The target is a glutamine amidotransferase domain-containing protein from Hypocreales, possibly just one domain of it: MANNKFRLAVLECDVPFPGVVELRGSYGDMFRDLLAEGMRGLPGADAQTELVVTKWDVVSAHVYPVFEDFDGLMISGSKHTAFENKPWIVALIDYLSDFFKNSRKPVVGICFGHQIIARTLGGRVEVSPGGWENSVTRIDLNATGQQFFGVPSIHMHQTHRDAVTVLPPGVDSIGGSARCGVHGMYRPGRILSFQGHPEFDEETMTLILKGRYSIGVFSEDMYRDGMSRVAWPHCGKMLATKVCGFLLDAKRAAS

The starting binder is a nanobody of 125 residues: QVQLVESGGGSVQAGGSLRLSCAASGSIPSNGTMGWFRQAPGKEREGVAALFKLLDETYYANSVKGRFTVSLDNAKNTVYLQMNSLKPEDTALYYCAAPAIPGSNPLLPSNYDYWGQGTQVTVSA

Co-folded model of the target and the binder:
């Protein structure tokens, strides 16, 4: 059986919160599950694409894939701060600069990964003037986002304090929320990113909210606000299918 | 701590072509935008073309679109300006500059940190 195959390299920029790890595994495992489901939402033979995921710990192990060994790159979220200059963050930026310069393959960035892509391309990441966003929030799509997603707005789980505040050259914003003006970036065939987490669901976000509240990271008001929206419908499945389509289209254009 | 050296200027008749080069040395950020500018006698310095290196994104002044092409040789760290169908109005001292302030208009001279000394282009009628 000759099935279409897509090799996805996931740069893991953190280990998820302990309760989430027990439930869902690593970020690479969550992306594998999300995008495998997303592939099944595609039309025709694309729905049967075999997703092959490799995982690369860029924080502790400092290991990176060679460009020839994957069809697309995906960069995970992290509790670390994307605008700091820790050695592993600088190395990640150096790797991505080389990737943009010497490869035409697509990259997807999630939360921290969205911010690192922006920083690598010359944008600015800083503590968001709008403050934290937690749990399901509405994102109003601009013309670019509406053209790509086919809807006027999306809902996504959030847990971020930092934001892209200056868009880098060469990408379009997809739109924003009341608290965050750049909720994703798009360049056809090359870049798709989200500030939010399509891989999170109600159970995952509940564990994060409770855990961060219990250790004093979130105030009671932040916890209650997050819990009030944690069960809202969200667009994770539709977004997963759009990510898969983006990746497959990019691979076909490169061949 | 950036040095930019232009070359390739000269005299040419209207309709002719020239290729300018800008060799860069020093610490230009890999995500930097490089620009070409020109200044004719008695006029303000104006943007001509610019290139965002990481994504090969190009920008052109309306007066040169379709006639000029900016490109990059990564191996030589050199940006080129291919100028075709030259007109007497293109006569100017041509400068390269790098990097542009992130998120700024790459065709505005005020948005650039480092400048070359310029190379003269003269187009006779």
């Amino acid at each position: 059986m000759a099935n279409n195959k897509f090799r996805l390299a996931v740069l893991e920029c953190d280990v998820p919160f302990p309760g989430v790890v027990e439930l869902r595994g690593s970020y690479g495992d969550m992306f594998r599950d999300l995008l495998a489901e997303g592939m099944r939402g595609l039309p025709g033979a694309d729905a049967q694409t075999e997703l092959v995921v490799t995982k690369w710990d860029v924080v502790s192990a400092h290991v990176y894939p060679v460009f020839e060994d994957f069809d697309g790159l995906m960069i995970s979220g992290s509790k670390h701060t994307a605008f700091e200059n820790k050695p592993w963050i600088v190395a990640l930026i150096d790797y991505l600069s080389d990737f943009f310069k010497n490869s035409r393959k697509p990259v997807v960035g999630i939360c921290f990964g969205h911010q690192i892509i922006a920083r690598t391309l010359g944008g600015r990441v800083e503590v968001s003037p709008g403050g934290w966003e937690n749990s399901v929030t509405r994102i109003d799509l601009n013309a670019t986002g509406q053209q790509f997603f086919g809807v006027p707005s999306i809902h996504m789980h959030q847990t971020h304090r930092d934001a892209v505040t200056v868009l880098p050259p060469g990408v379009d914003s997809i739109g924003g929320s009341a608290r965050c003006g750049v909720h994703g970036m798009y360049r056809p065939g090359r870049i798709l990113s989200f500030q939010g987490h399509p891989e999170f669901d109600e159970e995952t976000m509940t564990l994060i909210l409770k855990g961060r509240y219990s250790i004093g990271v979130f105030s009671e008001d932040m916890y209650r606000d997050g819990m009030s929206r944690v069960a809202w419908p969200h667009c994770g499945k539709m977004l997963a299918t759009k990510v898969c389509g983006f990746l497959l289209d990019a691979k076909r254009a490169a061949s | 701590q950036v040095q930019l050296v232009e070359s390739g200027g000269g005299s040419v008749q209207a309709g002719g072509s020239l290729r300018l080069s800008c060799a860069a040395s020093g610490s230009i950020p890999s995500n930097g935008t490089m620009g070409w500018f020109r200044q004719a006698p008695g006029k303000e310095r104006e943007g001509v073309a610019a290139l965002f290196k990481l994504l090969d994104e190009t920008y052109y002044a309306n007066s040169v679109k379709g006639r000029f092409t900016v490109s990059l040789d990564n191996a030589k760290n050199t940006v080129y300006l291919q100028m075709n169908s030259l007109k007497p109005e293109d006569t100017a001292l041509y400068y390269c500059a790098a990097p542009a302030i992130p998120g700024s208009n790459p065709l505005l001279p005020s948005n650039y940190d480092y400048w070359g000394q310029g190379t003269q282009v003269t187009v006779s009628a």

The site combines a helical face of the target, carrying Ser97, Phe100, Lys101, Thr120 and Leu121, with a neighbouring loop that runs from Leu167 to Gly170. Its hydrophobic centre is bordered by the positive charges of Lys101, Arg104 and Arg187. The nanobody engages it mainly through CDR2. Binder Phe52, Leu54 and Leu55 gather around target Leu121, while binder Asp56 and Glu57 form salt bridges with target Arg104 and Arg187, respectively. From CDR1, Asn31 hydrogen-bonds to the backbone of target Thr120.

Residues are numbered sequentially along each chain, not by an antibody scheme. Every structure and outcome here is a computed prediction, and none comes from an experiment. Each variant mutates the working design, the best binder so far, and is compared with it.

## Variant 1: positions 52, 56 and 103

Mutating Phe52 to Trp, Asp56 to Thr and Gly103 to Glu gives a poorer predicted binder, with no reliable placement on the target. Phe52 lies against target Leu121 and Pro169, where an indole may be too bulky. Thr cannot reproduce the salt bridge to target Arg104, and Glu puts a charge where Gly103 only grazes target Val166 and Leu167. Any of these could contribute, and the starting sequence remains the working design.

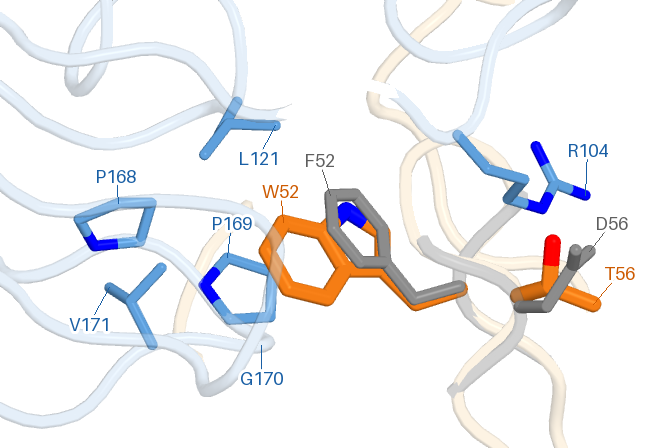
Phe52 to Trp and Asp56 to Thr, laid onto the earlier design's pose near target Arg104, Leu121 and Pro169, with old side chains gray, new ones orange and target residues blue. Each close-up shows one of several predicted models, with close polar atoms joined by dashes; the text counts only contacts that most of the models share.

## Variant 2: positions 30, 33 and 52

Ser30 to Asp, Thr33 to Val and Phe52 to Tyr together make a better predicted binder. Ser30 only brushes target Lys101, whereas Asp30 rests against it and forms a salt bridge. Tyr52 keeps the ring against target Pro169, also meets Gly170, and hydrogen-bonds to the backbone of Leu121, plausibly through its added hydroxyl. Val33 lightly touches target Pro169, where Thr had no steady contact. The new polar pairings are the likeliest source of the gain, though no mutation is tested alone. All three enter the working design.

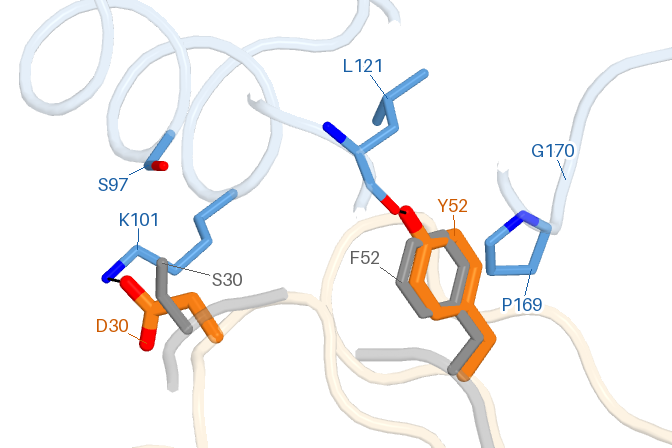
Phe52 to Tyr and Ser30 to Asp, with target Lys101, Leu121, Pro169 and Gly170.

## Variant 3: positions 57, 59 and 103

With Glu57 to Asp, Tyr59 to Arg and Gly103 to Asn, the nanobody is a far poorer predicted binder and has no dependable pose. Asp retains the charge that pairs position 57 with target Arg187. Tyr59 skims target Pro169 and Gly170, and Gly103 skims Leu167, so their contacts explain little. Arg59 might be repelled by the positive site, or the loss of glycine might strain CDR3. The variant is set aside.

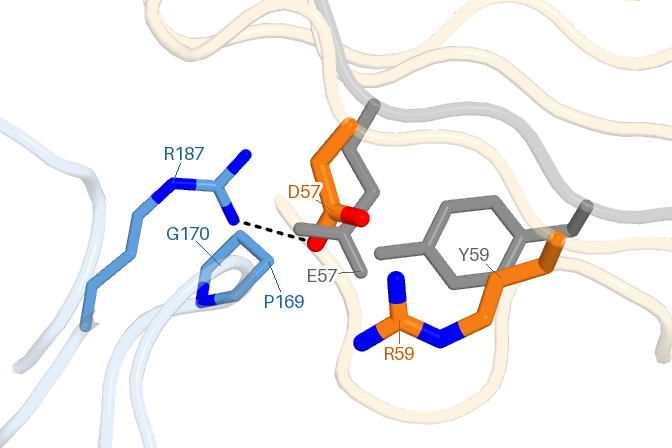
Glu57 to Asp and Tyr59 to Arg, with target Pro169, Gly170 and Arg187.

## Variant 4: positions 31 and 102

Changing Asn31 to Leu and Pro102 to Gln yields a much poorer predicted binder. Asn31 hydrogen-bonds to the backbone of target Thr120 and lies against Leu121 and Gly122. Leu is similar in size but lacks the polar amide. Pro102 only grazes target Gly122 and Val166, though its ring may help shape CDR3. The model cannot place this variant convincingly, and neither mutation is kept.

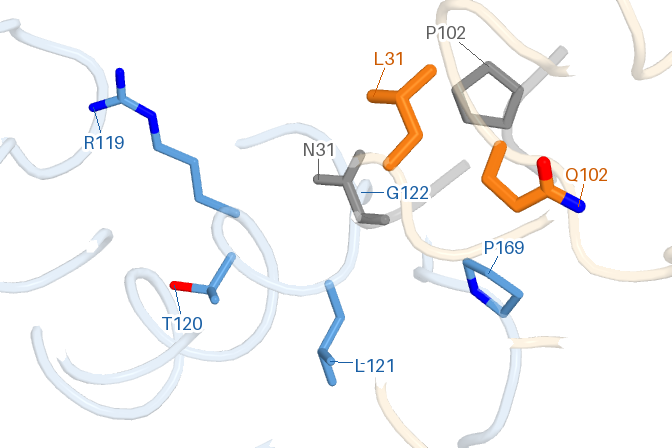
Pro102 to Gln and Asn31 to Leu, with target Thr120, Leu121, Gly122 and Pro169.

## Variant 5: positions 30 and 57

Asp30 to Leu with Glu57 to Asn also produces a far poorer predicted binder. The two acids pair with target Lys101 and Arg187 on either side of the hydrophobic centre. Neutral replacements can form neither salt bridge, which probably explains why no clear pose emerges. Both acids stay.

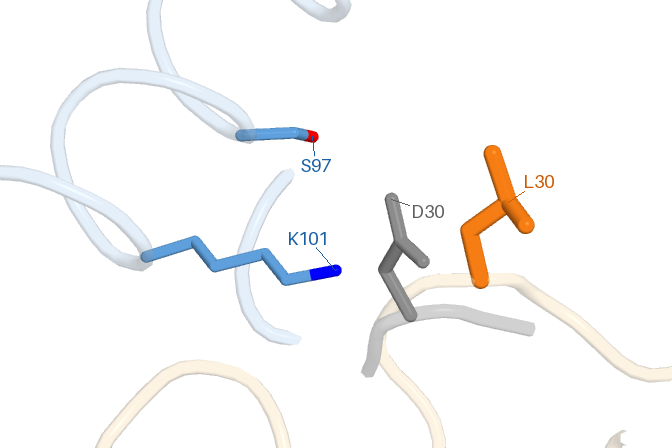
Asp30 to Leu, with target Ser97 and Lys101.

## Variant 6: position 55

The single mutation Leu55 to Ser makes a much poorer predicted binder. Leu55 nestles among target Phe100, Leu121, Gly170 and Arg187, linking the helical face to the loop. A small polar side chain would leave that surface uncovered, and the binder loses its defined pose. Since nothing else changes, the loss belongs to this position, and Leu is retained.

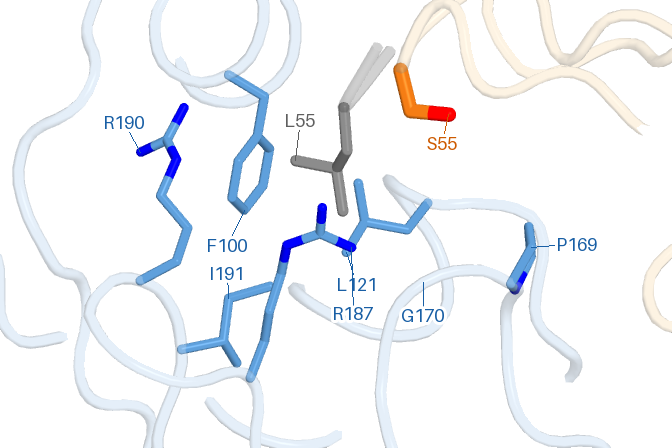
Leu55 to Ser, with target Phe100, Leu121, Gly170 and Arg187.

## Variant 7: positions 54 and 103

When Leu54 goes to Phe and Gly103 to Glu, the result is a far poorer predicted binder, without a trustworthy pose. Leu54 fits against target Ser97, Phe100, Lys101 and Leu121. Phe is also hydrophobic, but its broad, rigid ring may not suit this helical surface. Glu103, beside target Leu167, could equally be responsible. The working design is unchanged.

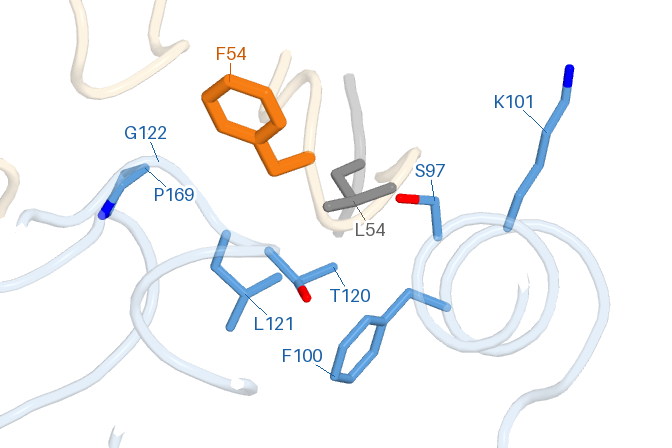
Leu54 to Phe, with target Ser97, Phe100, Lys101 and Leu121.

## Variant 8: positions 30 and 52

Asp30 to Ser and Tyr52 to Leu leave a much poorer predicted binder, whose placement is uncertain. Ser gives up the salt bridge to target Lys101. Leu has neither the ring that covers target Pro169 and Gly170 nor a hydroxyl to offer the Leu121 backbone. The starting design holds a pose with Ser30, so suspicion falls more on the loss of the ring. Both mutations are discarded.

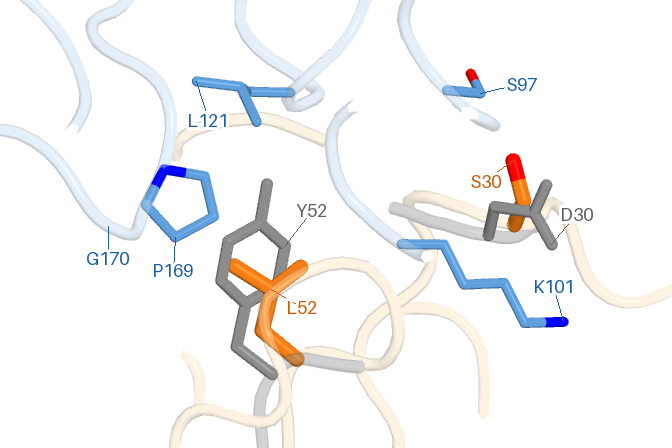
Tyr52 to Leu and Asp30 to Ser, with target Lys101, Leu121, Pro169 and Gly170.

## Variant 9: positions 54, 55 and 103

The combination of Leu54 to Met, Leu55 to Ile and Gly103 to Ala is a far poorer predicted binder. Both leucines contact target Phe100 and Leu121. Met is longer and unbranched, while Ile branches nearer the backbone, so hydrophobicity is preserved but shape is not. Ala also restricts the CDR3 backbone near target Leu167. With no settled pose, these effects cannot be separated, and none of the mutations is adopted.

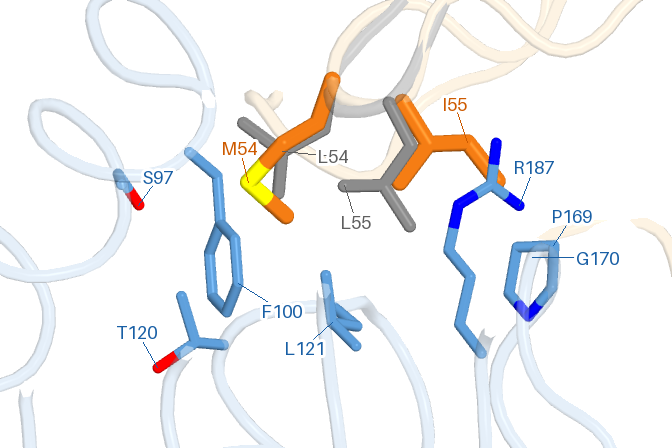
Leu55 to Ile and Leu54 to Met, laid onto the earlier design's pose near target Phe100, Leu121 and Arg187.

## Variant 10: position 55

On its own, Leu55 to Arg creates a much poorer predicted binder that cannot be placed reliably. It would push a long, charged group toward target Phe100 and Leu121, next to the like charge of Arg187. Taken with the Ser result, this suggests that the position needs a nonpolar side chain. Leu55 stays.

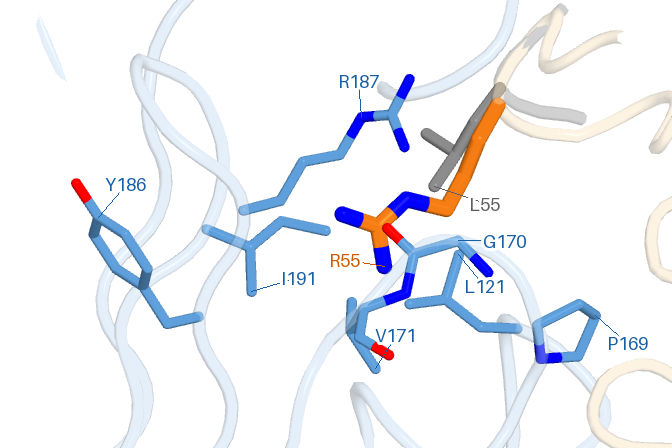
Leu55 to Arg, laid onto the earlier design's pose near target Leu121, Gly170 and Arg187.

## Variant 11: positions 55 and 102

Pairing Leu55 to Ile with Pro102 to Leu gives a far poorer predicted binder, again with no clear pose. Both variants containing Ile55 fare badly, hinting that the hollow by target Phe100 and Leu121 prefers leucine's branching. However, this one also removes the proline near target Gly122 and Val166, so the cause remains open. The working design stands.

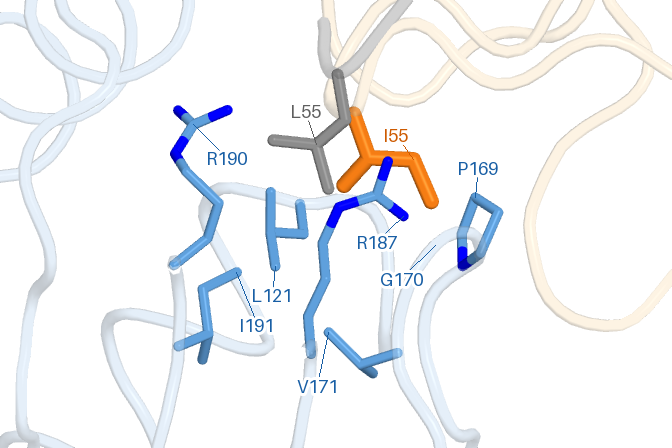
Leu55 to Ile, laid onto the earlier design's pose near target Leu121, Gly170 and Arg187.

## Variant 12: positions 54 and 102

A variant carrying Leu54 to Asn and Pro102 to Ile is a much poorer predicted binder and lacks a convincing pose. Asn would set a polar amide against target Phe100 and Leu121, at the likely cost of shedding its water. Pro102's slight contacts explain little, but every replacement of it accompanies a large loss, consistent with a role in loop shape. Neither mutation is carried forward.

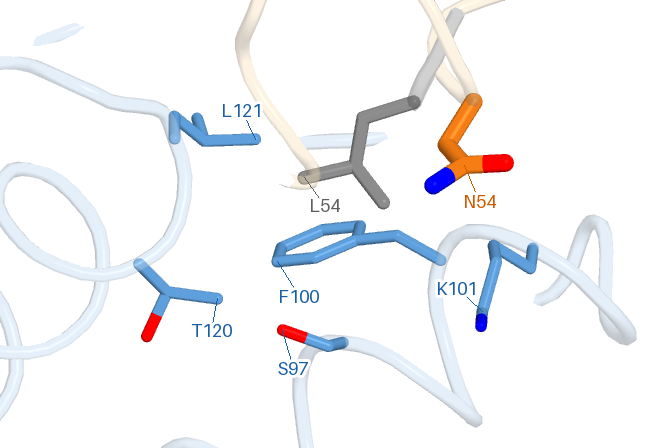
Leu54 to Asn, laid onto the earlier design's pose near target Ser97, Phe100, Lys101 and Leu121.

## Variant 13: positions 54 and 57

Leu54 to Ile and Glu57 to Asp result in a better predicted binder. Ile54 still lies on target Ser97, Phe100 and Leu121, but trades Lys101 for Thr120. The shorter Asp57 maintains the salt bridge with target Arg187. Elsewhere, binder Asp30 now meets target Ser97, and Tyr52 gains a hydrogen bond to the backbone of target Pro169. This suggests a subtle reseating that cannot be credited to either mutation alone. Both join the working design, and Asp57's presence here points to Arg59 or Asn103 as the trouble in variant 3.

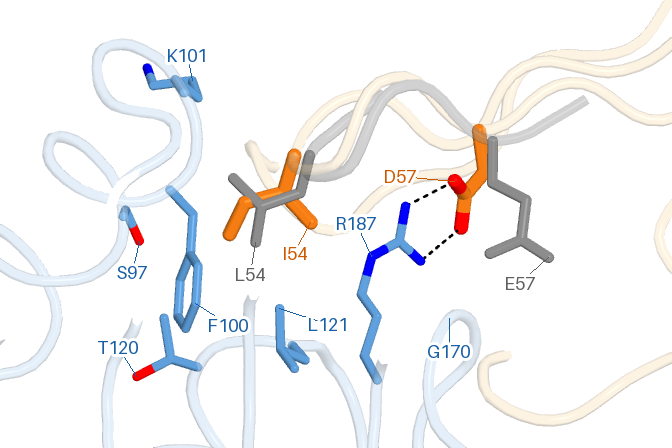
Leu54 to Ile and Glu57 to Asp, with target Phe100, Thr120, Leu121 and Arg187.

## Variant 14: position 106

A lone mutation in CDR3, Pro106 to Val, makes a better predicted binder. Pro106 has no steady contact with the target, whereas Val106 settles against target Pro169. Binder Pro102 now reaches that residue too, while Tyr52 loses its hydrogen bond to the Pro169 backbone. The added nonpolar cover appears to outweigh that loss, perhaps helped by a less constrained loop. Val106 is kept.

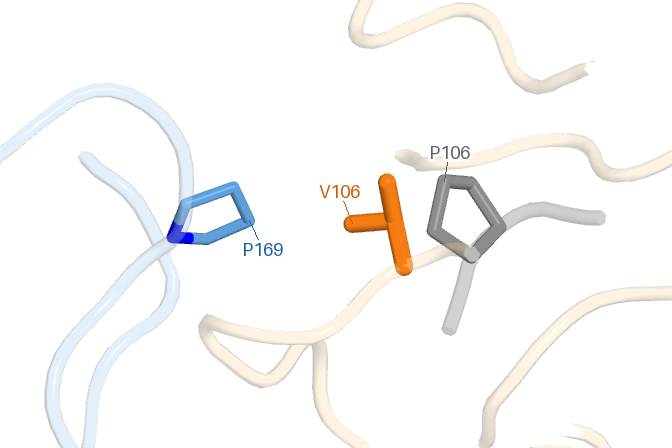
Pro106 to Val, with target Pro169.

## Variant 15: positions 33, 57 and 101

Introducing Val33 to Tyr, Asp57 to Ser and Ile101 to Tyr gives a far poorer predicted binder, with no secure pose. Ser cannot form the salt bridge to target Arg187. Val33 only brushes target Pro169, and binder Ile101 only brushes target Gly122 and Arg124, but large rings there could crowd the interface. Lost charge and added bulk are both plausible causes, and the variant is dropped.

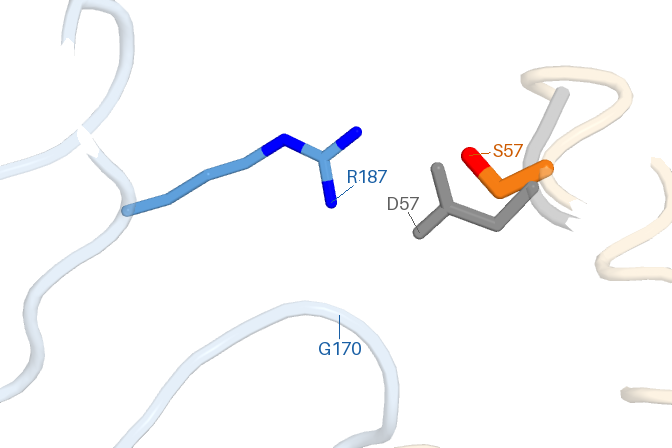
Asp57 to Ser, laid onto the earlier design's pose near target Gly170 and Arg187.

## What the target wants

The best design overall is variant 14: QVQLVESGGGSVQAGGSLRLSCAASGSIPDNGVMGWFRQAPGKEREGVAALYKILDDTYYANSVKGRFTVSLDNAKNTVYLQMNSLKPEDTALYYCAAPAIPGSNVLLPSNYDYWGQGTQVTVSA

It carries Asp30, Val33, Tyr52, Ile54, Asp57 and Val106, and is a far better predicted binder than the start, with a confidently modelled interface.

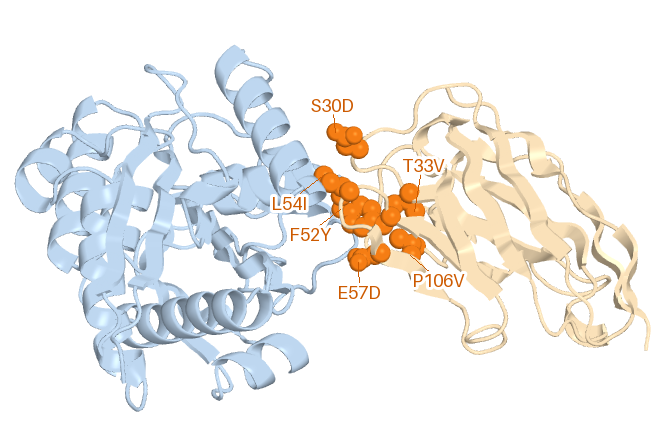
The whole final complex, with the target pale blue, the binder pale orange and side chains that differ from the start as orange spheres.

The predictions favor a compact aliphatic core against target Phe100 and Leu121, supplied by binder Ile54 and Leu55. Around it, they favor acids at binder positions 30 and 57, facing target Lys101 and Arg187. Binder Asn31 and Tyr52 hydrogen-bond to the target backbone at Thr120 and Leu121, respectively, and binder Ser104 makes a backbone-to-backbone hydrogen bond with target Leu167. Target Pro169 is best served by nonpolar cover, here from the Tyr52 ring, Pro102 and Val106.

The clearest thing to avoid is a small polar or positively charged residue at binder position 55. Evidence from combined mutations also argues, less firmly, against Ile at 55, against Phe, Met or Asn at 54, and against Trp or Leu at 52. On the same footing, the predictions favor keeping both acids charged and leaving Asn31, Pro102 and Gly103 in place.